Side-chain swaps in a nanobody against a Clostridium PTS EIIB protein

The binder covers a patch of helix, strand and connecting loop on its target, a PTS EIIB type-3 domain-containing protein from Clostridium. This surface mixes hydrophobic side chains with acidic ones.

Target sequence: MKKVLVMCKGTGQSIAFKKATLEFAEKNTLDIEWIFANENQYGEIVEKDNIDLVLISPEMLVVDAKVKKDLDLKGIKYYSAKGSDFGLRRIDTIVTAIKPLLG

Starting nanobody (VHH): QLQLVESGGGLVQPGGSLRLSCEASGFISVILKMGWYRQAPGKQRELVAYIGYTGRATYADSVKGRFTISRDNAKNTVYLQMNSLRPEDTAIYYCAKASLRSTAEKDVYWGKGTPVTVSS

Modelled complex:
Amino acid sequence: MKKVLVMCKGTGQSIAFKKATLEFAEKNTLDIEWIFANENQYGEIVEKDNIDLVLISPEMLVVDAKVKKDLDLKGIKYYSAKGSDFGLRRIDTIVTAIKPLLG
Amino acid sequence: QLQLVESGGGLVQPGGSLRLSCEASGFISVILKMGWYRQAPGKQRELVAYIGYTGRATYADSVKGRFTISRDNAKNTVYLQMNSLRPEDTAIYYCAKASLRSTAEKDVYWGKGTPVTVSS
Repeated sequence: MKKVLVMCKGTGQSIAFKKATLEFAEKNTLDIEWIFANENQYGEIVEKDNIDLVLISPEMLVVDAKVKKDLDLKGIKYYSAKGSDFGLRRIDTIVTAIKPLLG
Repeated sequence: QLQLVESGGGLVQPGGSLRLSCEASGFISVILKMGWYRQAPGKQRELVAYIGYTGRATYADSVKGRFTISRDNAKNTVYLQMNSLRPEDTAIYYCAKASLRSTAEKDVYWGKGTPVTVSS
């Protein structure tokens, strides 16, 4: 089972995104383990777990470059969700984009 | 690491009720399918009930109409309301995580269990 770490801040927008993602995954039988964490939590998770992809929400704007540099050094794949896809909960679009990266 | 902590087991008379709880803790991982298995002495573990993230529940035939599974996603907690208990419900009850594709025993991660005894 592939593991996707979603970096988000726990705002109302990211809570709505989380709900929509998990509902989509159940409906479509996506066998993906979803982990939701902020910029202070993700480092420990990627050290302790085998994360296949980091999905970077637009909420990470301030730390985006720093996080991408860190993930590059660790050899961890990532995808930055477009603000419109995240805000409008276009889960099908995001899943379609990340599936080739999961291998 | 994911931890499943069961509570609410105990001794109850036939016809009585118990409410089991299972809290998932550890990483901020979201468990899409959670449920309950049970194992009576000398028997294999059997599925009791499971519930998906959206609240869609499935029950073993032996407990339909008597047991109700529910979940509180904000608390990462799953409940099993057990009504009209019978002596044959006596078992160790295990909280379990399963994949969306399989509830087979080999594909299940579970806690340490909480004993339930139904007797006079």

Residues are numbered sequentially along each chain, not by an antibody scheme. All structures and binding effects here are model predictions, and experiments might show otherwise. Each variant is made from the best binder so far, called the parent, and compared with it.

1. In CDR1, the binder's Ser29 hydrogen-bonds to target Glu33. Is S29N predicted to give a stronger binder, a weaker binder or no change? A weaker binder. The variant cannot be placed reliably, but the larger amide may fit poorly where serine sat.

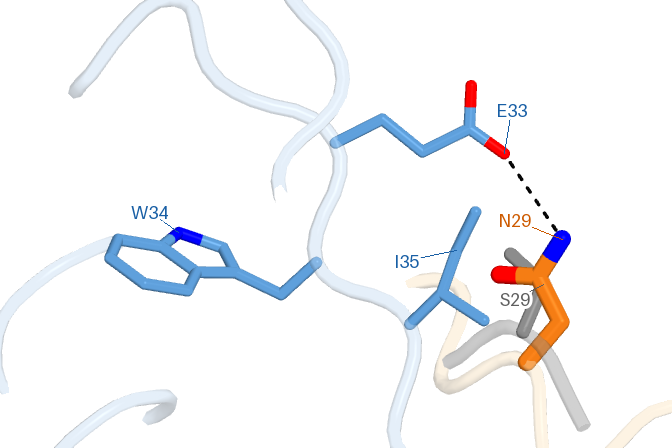
S29N is shown with the old side chain in gray, the new one in orange, and target Glu33, Trp34 and Ile35 in blue. Here and below, any dashes link polar atoms that lie close in one sampled model; the description keeps to bonds found in a majority of the models.

2. Thr54, in CDR2, rests against target Glu23 and Glu26 and hydrogen-bonds to Glu26 through both backbone and side chain. Can you tell whether T54E improves or worsens predicted binding? It worsens it greatly. No dependable structure emerges, though repulsion between the new carboxylate and the two glutamates is a likely cause.

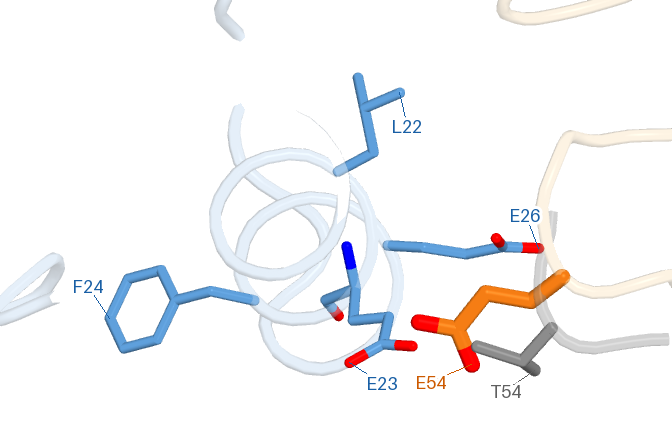
T54E is shown beside target Leu22, Glu23, Phe24 and Glu26.

3. Gly52, also in CDR2, only grazes target Glu26. Does G52E represent an improvement in modelled binding? No, a regression. Its contacts are uncertain, but this swap too would bring a negative charge near the target's Glu26.

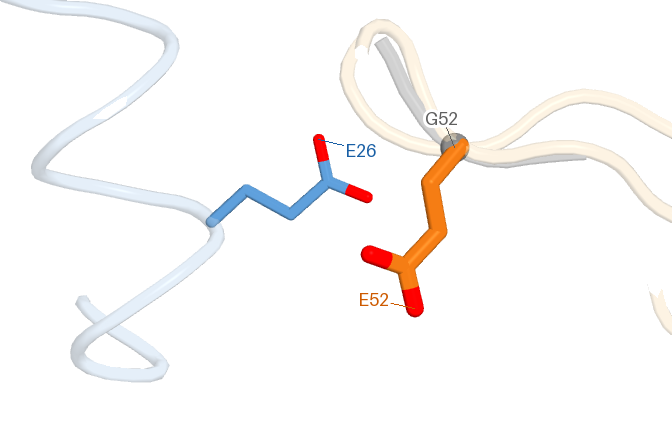
G52E is superposed on the parent's pose near target Glu26.

4. The binder's Tyr53 lies against target Leu22 and Glu23, and its backbone hydrogen-bonds to Glu26. Relative to the parent, would Y53Q be expected to raise or lower binding? Lower it, most likely by a lot. The bound arrangement is unresolved. Glutamine could still offer the backbone bond, so the loss of the aromatic ring over the target's helix is the more plausible explanation.

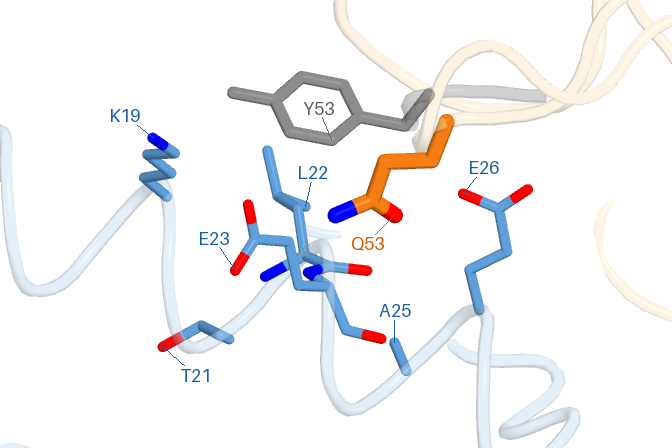
Y53Q is superposed on the parent's pose among target residues including Leu22, Glu23 and Glu26.

5. T54V puts a methyl group in place of the binder hydroxyl that bonds to target Glu26. Is this variant predicted to bind worse than the parent? Yes, it is worse. There is no trustworthy pose to inspect, but valine has nearly the shape of threonine, which suggests that the hydroxyl itself matters.

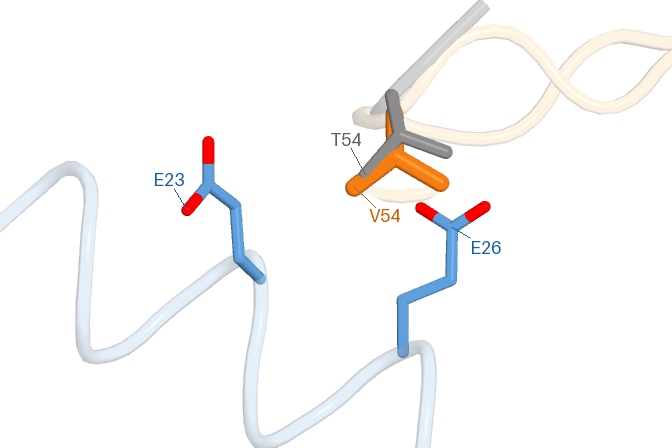
T54V is shown with target Glu23 and Glu26.

6. Ile28, in CDR1, contacts target Phe36 and Gln41 and shares a backbone-to-backbone hydrogen bond with Phe36. Where does the prediction put I28T: stronger, weaker or unchanged? Stronger, and this variant becomes the parent. Thr28 sits against target Ile35 in place of the old contacts. A smaller, more polar branched residue may let the loop settle better along the strand, although the contacts alone do not explain the gain.

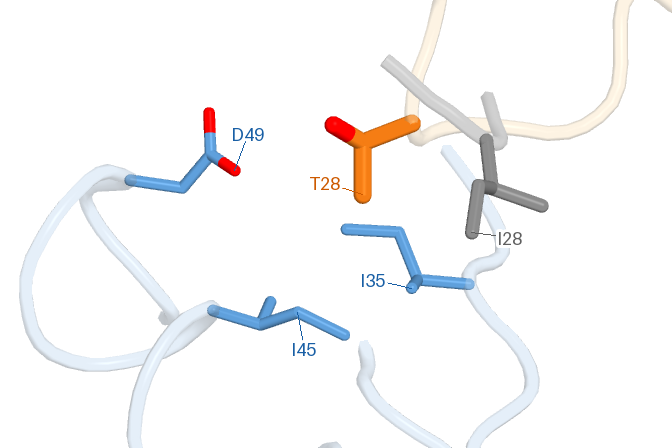
I28T is shown with the two binders superposed near target Ile35, Ile45 and Asp49.

7. The binder's Thr28 now touches target Ile35. Should we expect T28M to improve or worsen binding? It worsens predicted binding sharply. The variant finds no convincing placement, perhaps because a long, flexible side chain without a hydroxyl is a poor substitute for compact threonine.

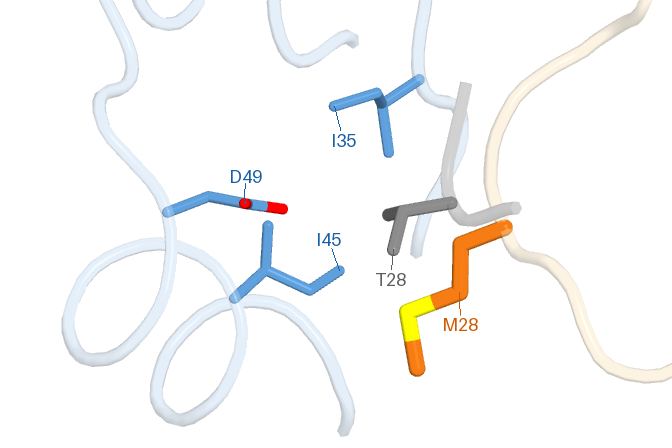
T28M is shown beside target Ile35, Ile45 and Asp49.

8. T28I/S99N changes the binder's Thr28, next to target Ile35, and CDR3's Ser99, which just brushes target Met1 and Asp31. Is the pair a predicted improvement? No, a large regression, with no reliable structure. Undoing the favorable swap of variant 6 probably contributes, while the effect of S99N alone is unknown.

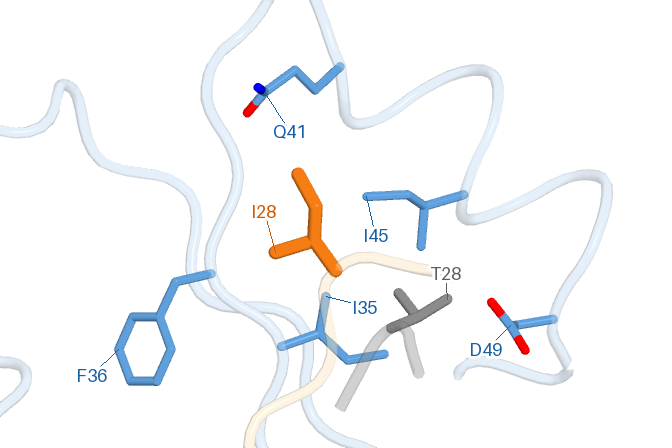
T28I is superposed on the parent's pose near target Ile35, Phe36, Gln41, Ile45 and Asp49.

9. The binder's Val30 nestles against target Leu22 and Phe36 and pairs its backbone with that of Trp34. Its Tyr53 also touches target Leu22 and bonds through the backbone to Glu26. Would V30Y/Y53R be expected to raise or lower binding? Lower it, and steeply. The new contacts cannot be established. Tyrosine may crowd the valine's site, and arginine may cover a leucine poorly, but neither swap can be blamed separately.

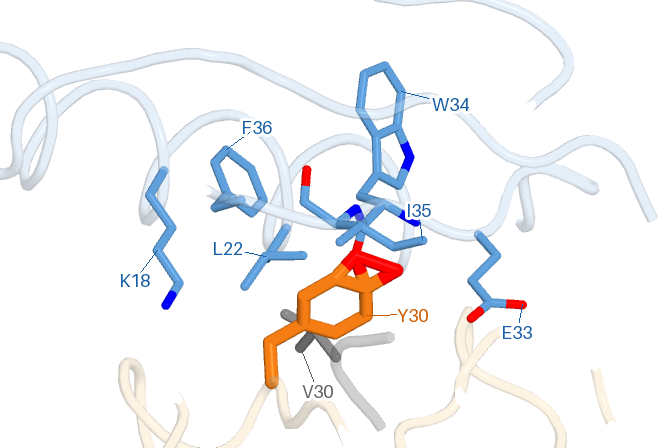
V30Y is shown among target residues including Leu22, Trp34 and Phe36.

10. The binder's Gly52 still makes only glancing contact with target Glu26. Is G52L worse than the parent in predicted binding? No, it is better, and the swap is carried forward with Thr28. Leu52 leans on Glu26, and in CDR3 Arg101 gains a backbone hydrogen bond to target Asp31. Leucine probably fills space that glycine leaves empty, without the negative charge that glutamate brought to this position.

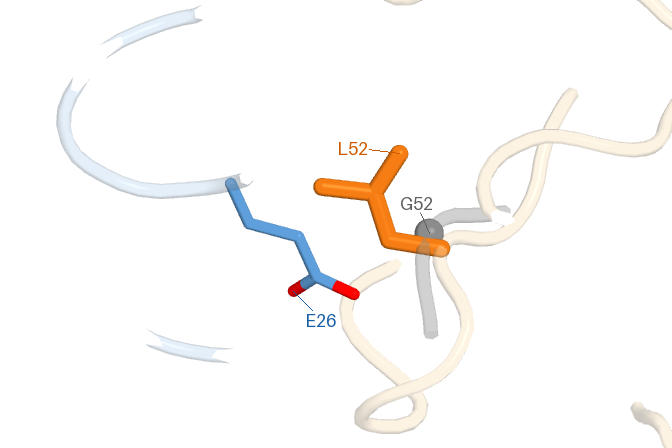
G52L is shown next to target Glu26.

11. The binder's Leu52 meets target Glu26, while its Leu100, in CDR3, touches target Thr29 and makes a backbone hydrogen bond to Asp31. Does L52A/L100P sort as stronger, weaker or unchanged? Much weaker, by prediction, and its pose is uncertain. Alanine would give up much of leucine's contact, and proline restricts the backbone and lacks an amide hydrogen. Either or both could be responsible.

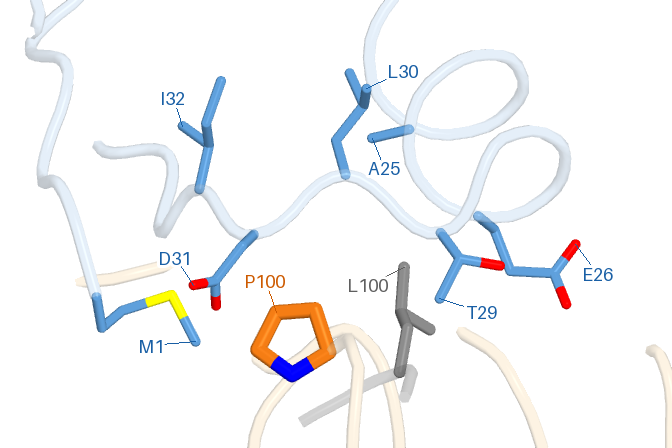
L100P is shown among target residues including Glu26, Thr29 and Asp31.

12. The binder's Thr54 contacts target Glu23 and bonds to Glu26. Its Arg101 lies along target Thr29 and Asp31, forming a salt bridge and a backbone hydrogen bond with the latter. Can you tell whether T54S/R101N improves or worsens computed binding? Neither; it looks neutral, and the parent stays. Ser54 keeps the hydrogen bonding to Glu26 but loses threonine's packing, and Asn101 trades the salt bridge for a hydrogen bond while keeping the other contacts. The retained polar interactions may be enough, though opposing effects could also cancel.

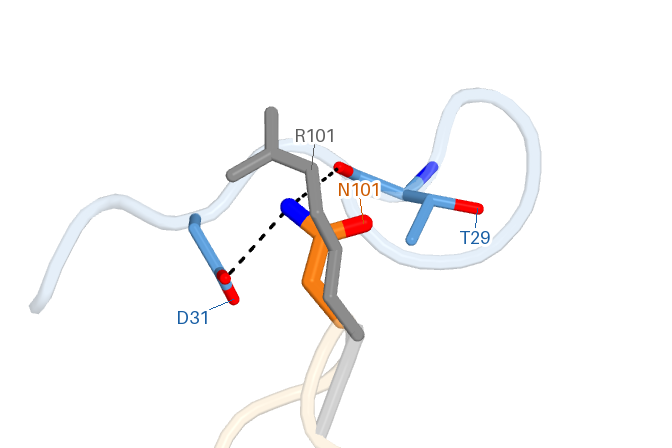
R101N is shown with target Thr29 and Asp31.

13. The binder's Ser29 both touches and hydrogen-bonds to target Glu33. Does S29M represent an improvement in predicted binding? No, a severe regression. Met29 reaches target Glu33 and Ile35 without the hydrogen bond. Elsewhere, binder Lys97 gains a salt bridge to Glu33 and binder Ser99 a hydrogen bond to Asp31. However, the parent's hydrogen bond from Thr28 to target Asp49 disappears, as does the contact of Thr54 with target Glu23. The long side chain seems to shift the binder in a way the added contacts do not repay.

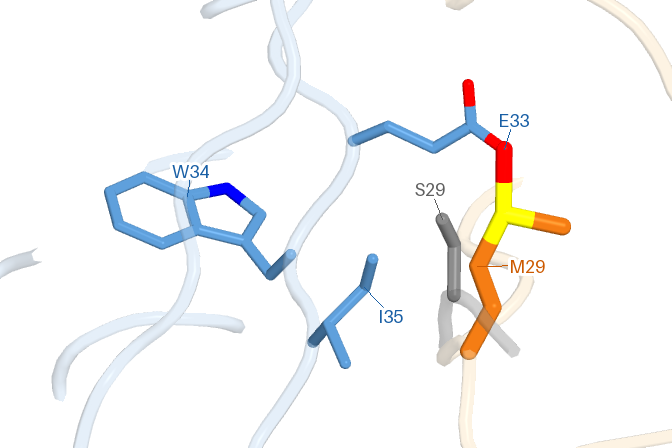
S29M is shown beside target Glu33, Trp34 and Ile35.

14. S29A/T54S alters the binder's Ser29, bonded to target Glu33, and its Thr54, set against target Glu23 and Glu26. Relative to the parent, would the pair be expected to raise or lower binding? Raise it, most likely, and both swaps pass into the new parent. Ala29 touches Glu33 without a hydrogen bond, while Ser54 gives up packing but keeps its backbone and side-chain bonds to Glu26. Small size may matter more than a hydroxyl at position 29, but neither swap is tested alone, so the gain belongs to the pair.

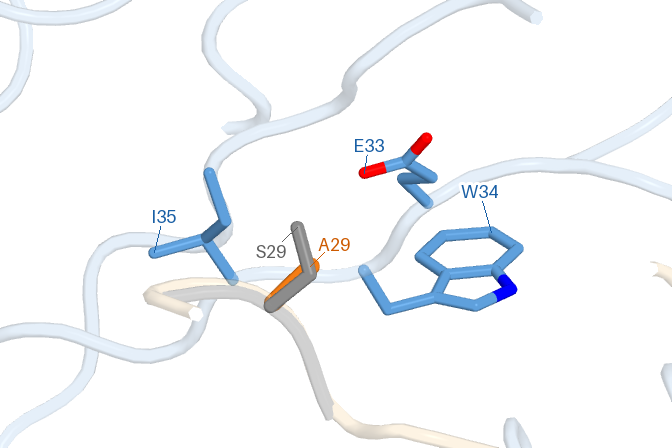
S29A is shown beside target Glu33, Trp34 and Ile35.

15. Leu32, in CDR1, makes a hydrophobic contact with target Leu22. Is L32W modelled to bind worse than the parent? Yes, far worse. No well-defined complex results, and the indole ring may simply be too large for the space against the helix.

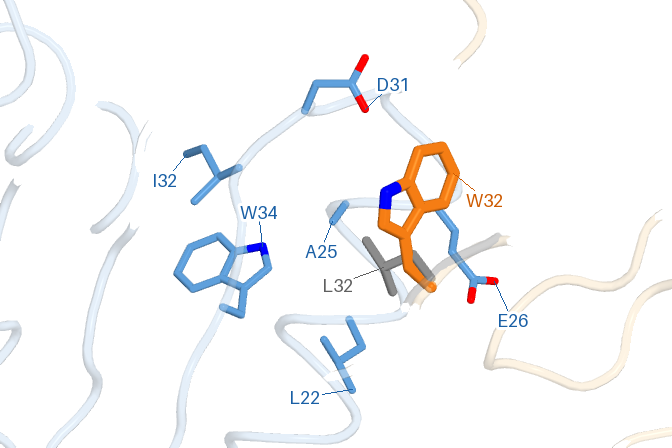
L32W is superposed on the parent's pose among target residues including Leu22, Ala25, Glu26 and Trp34.

16. L32N replaces the same binder leucine, again opposite target Leu22. Which bin does the prediction choose: stronger, weaker or no change? Weaker. Asn32 hydrogen-bonds to the backbone of target Leu22 and touches Glu26, and binder Leu100 picks up a contact with target Ala25. These additions apparently fail to make up for the nonpolar fit of leucine against leucine.

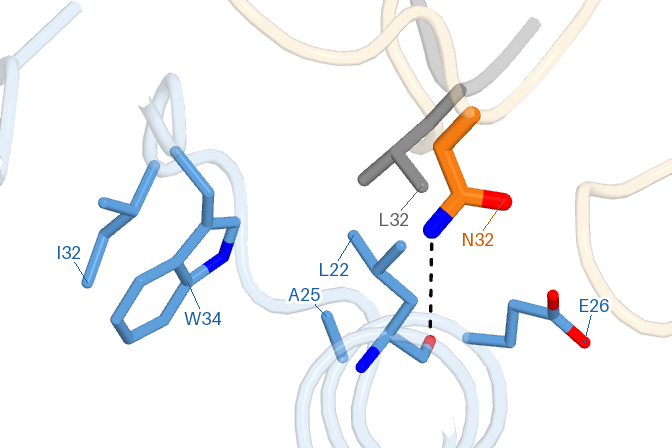
L32N is shown with target Leu22, Ala25, Glu26, Ile32 and Trp34.

17. The binder's Ala29 sits against target Glu33, and its Tyr53 covers target Leu22 while bonding to Glu26 through the backbone. Does A29F/Y53M improve or worsen predicted binding? It worsens it greatly, leaving no dependable pose. Both added bulk at position 29 and loss of the ring at position 53 fared badly in earlier variants, so either could contribute here.

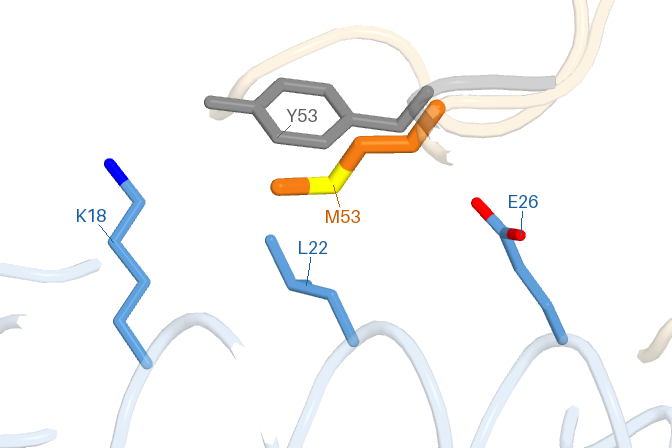
Y53M is superposed on the parent's pose near target Lys18, Leu22 and Glu26.

The best design overall is variant 14, which carries I28T/S29A/G52L/T54S. It is predicted to bind far better than the starting nanobody, and its interface is modelled with moderate confidence.

Final sequence: QLQLVESGGGLVQPGGSLRLSCEASGFTAVILKMGWYRQAPGKQRELVAYILYSGRATYADSVKGRFTISRDNAKNTVYLQMNSLRPEDTAIYYCAKASLRSTAEKDVYWGKGTPVTVSS

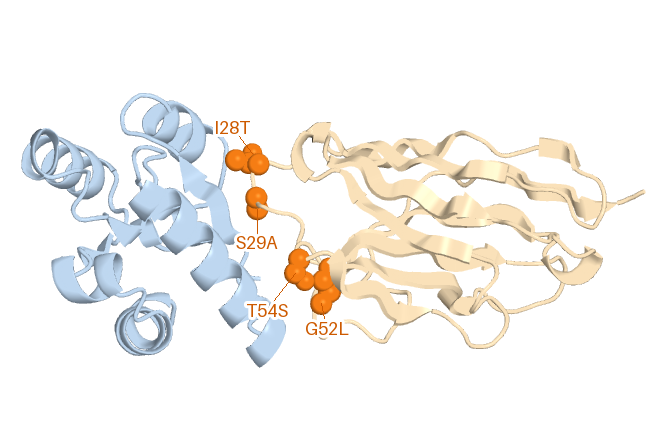
The whole final complex is shown with the target in pale blue, the binder in pale orange, and the side chains that differ from the start as orange spheres.

Along the target's strand, the predictions favor compact CDR1 residues. In the final model, the binder's Thr28 touches target Ile35 and Ile45 and hydrogen-bonds to Asp49, and its small Ala29 fits against target Glu33. Binder Val30 pairs with the backbone of target Trp34 and contacts Phe36. On the helix, target Leu22 appears to want nonpolar cover, supplied by the binder's Val30, a medium-sized Leu32 and the ring of Tyr53.

Around target Glu26, the favored CDR2 offers leucine at position 52, backbone hydrogen bonds from positions 53 and 54, and a small hydroxyl-bearing side chain, serine or threonine, at 54. CDR3's Leu100 and Arg101 hold the target loop at Thr29 and Asp31, though the salt bridge there may be dispensable.

The predictions argue against acidic residues at binder positions 52 and 54, larger side chains at 28 and 29, a very bulky or polar residue at 32, and removal of the ring at 53 or the hydroxyl at 54. Tyrosine at 30 and proline at 100 are also suspect, although each appears only alongside another swap.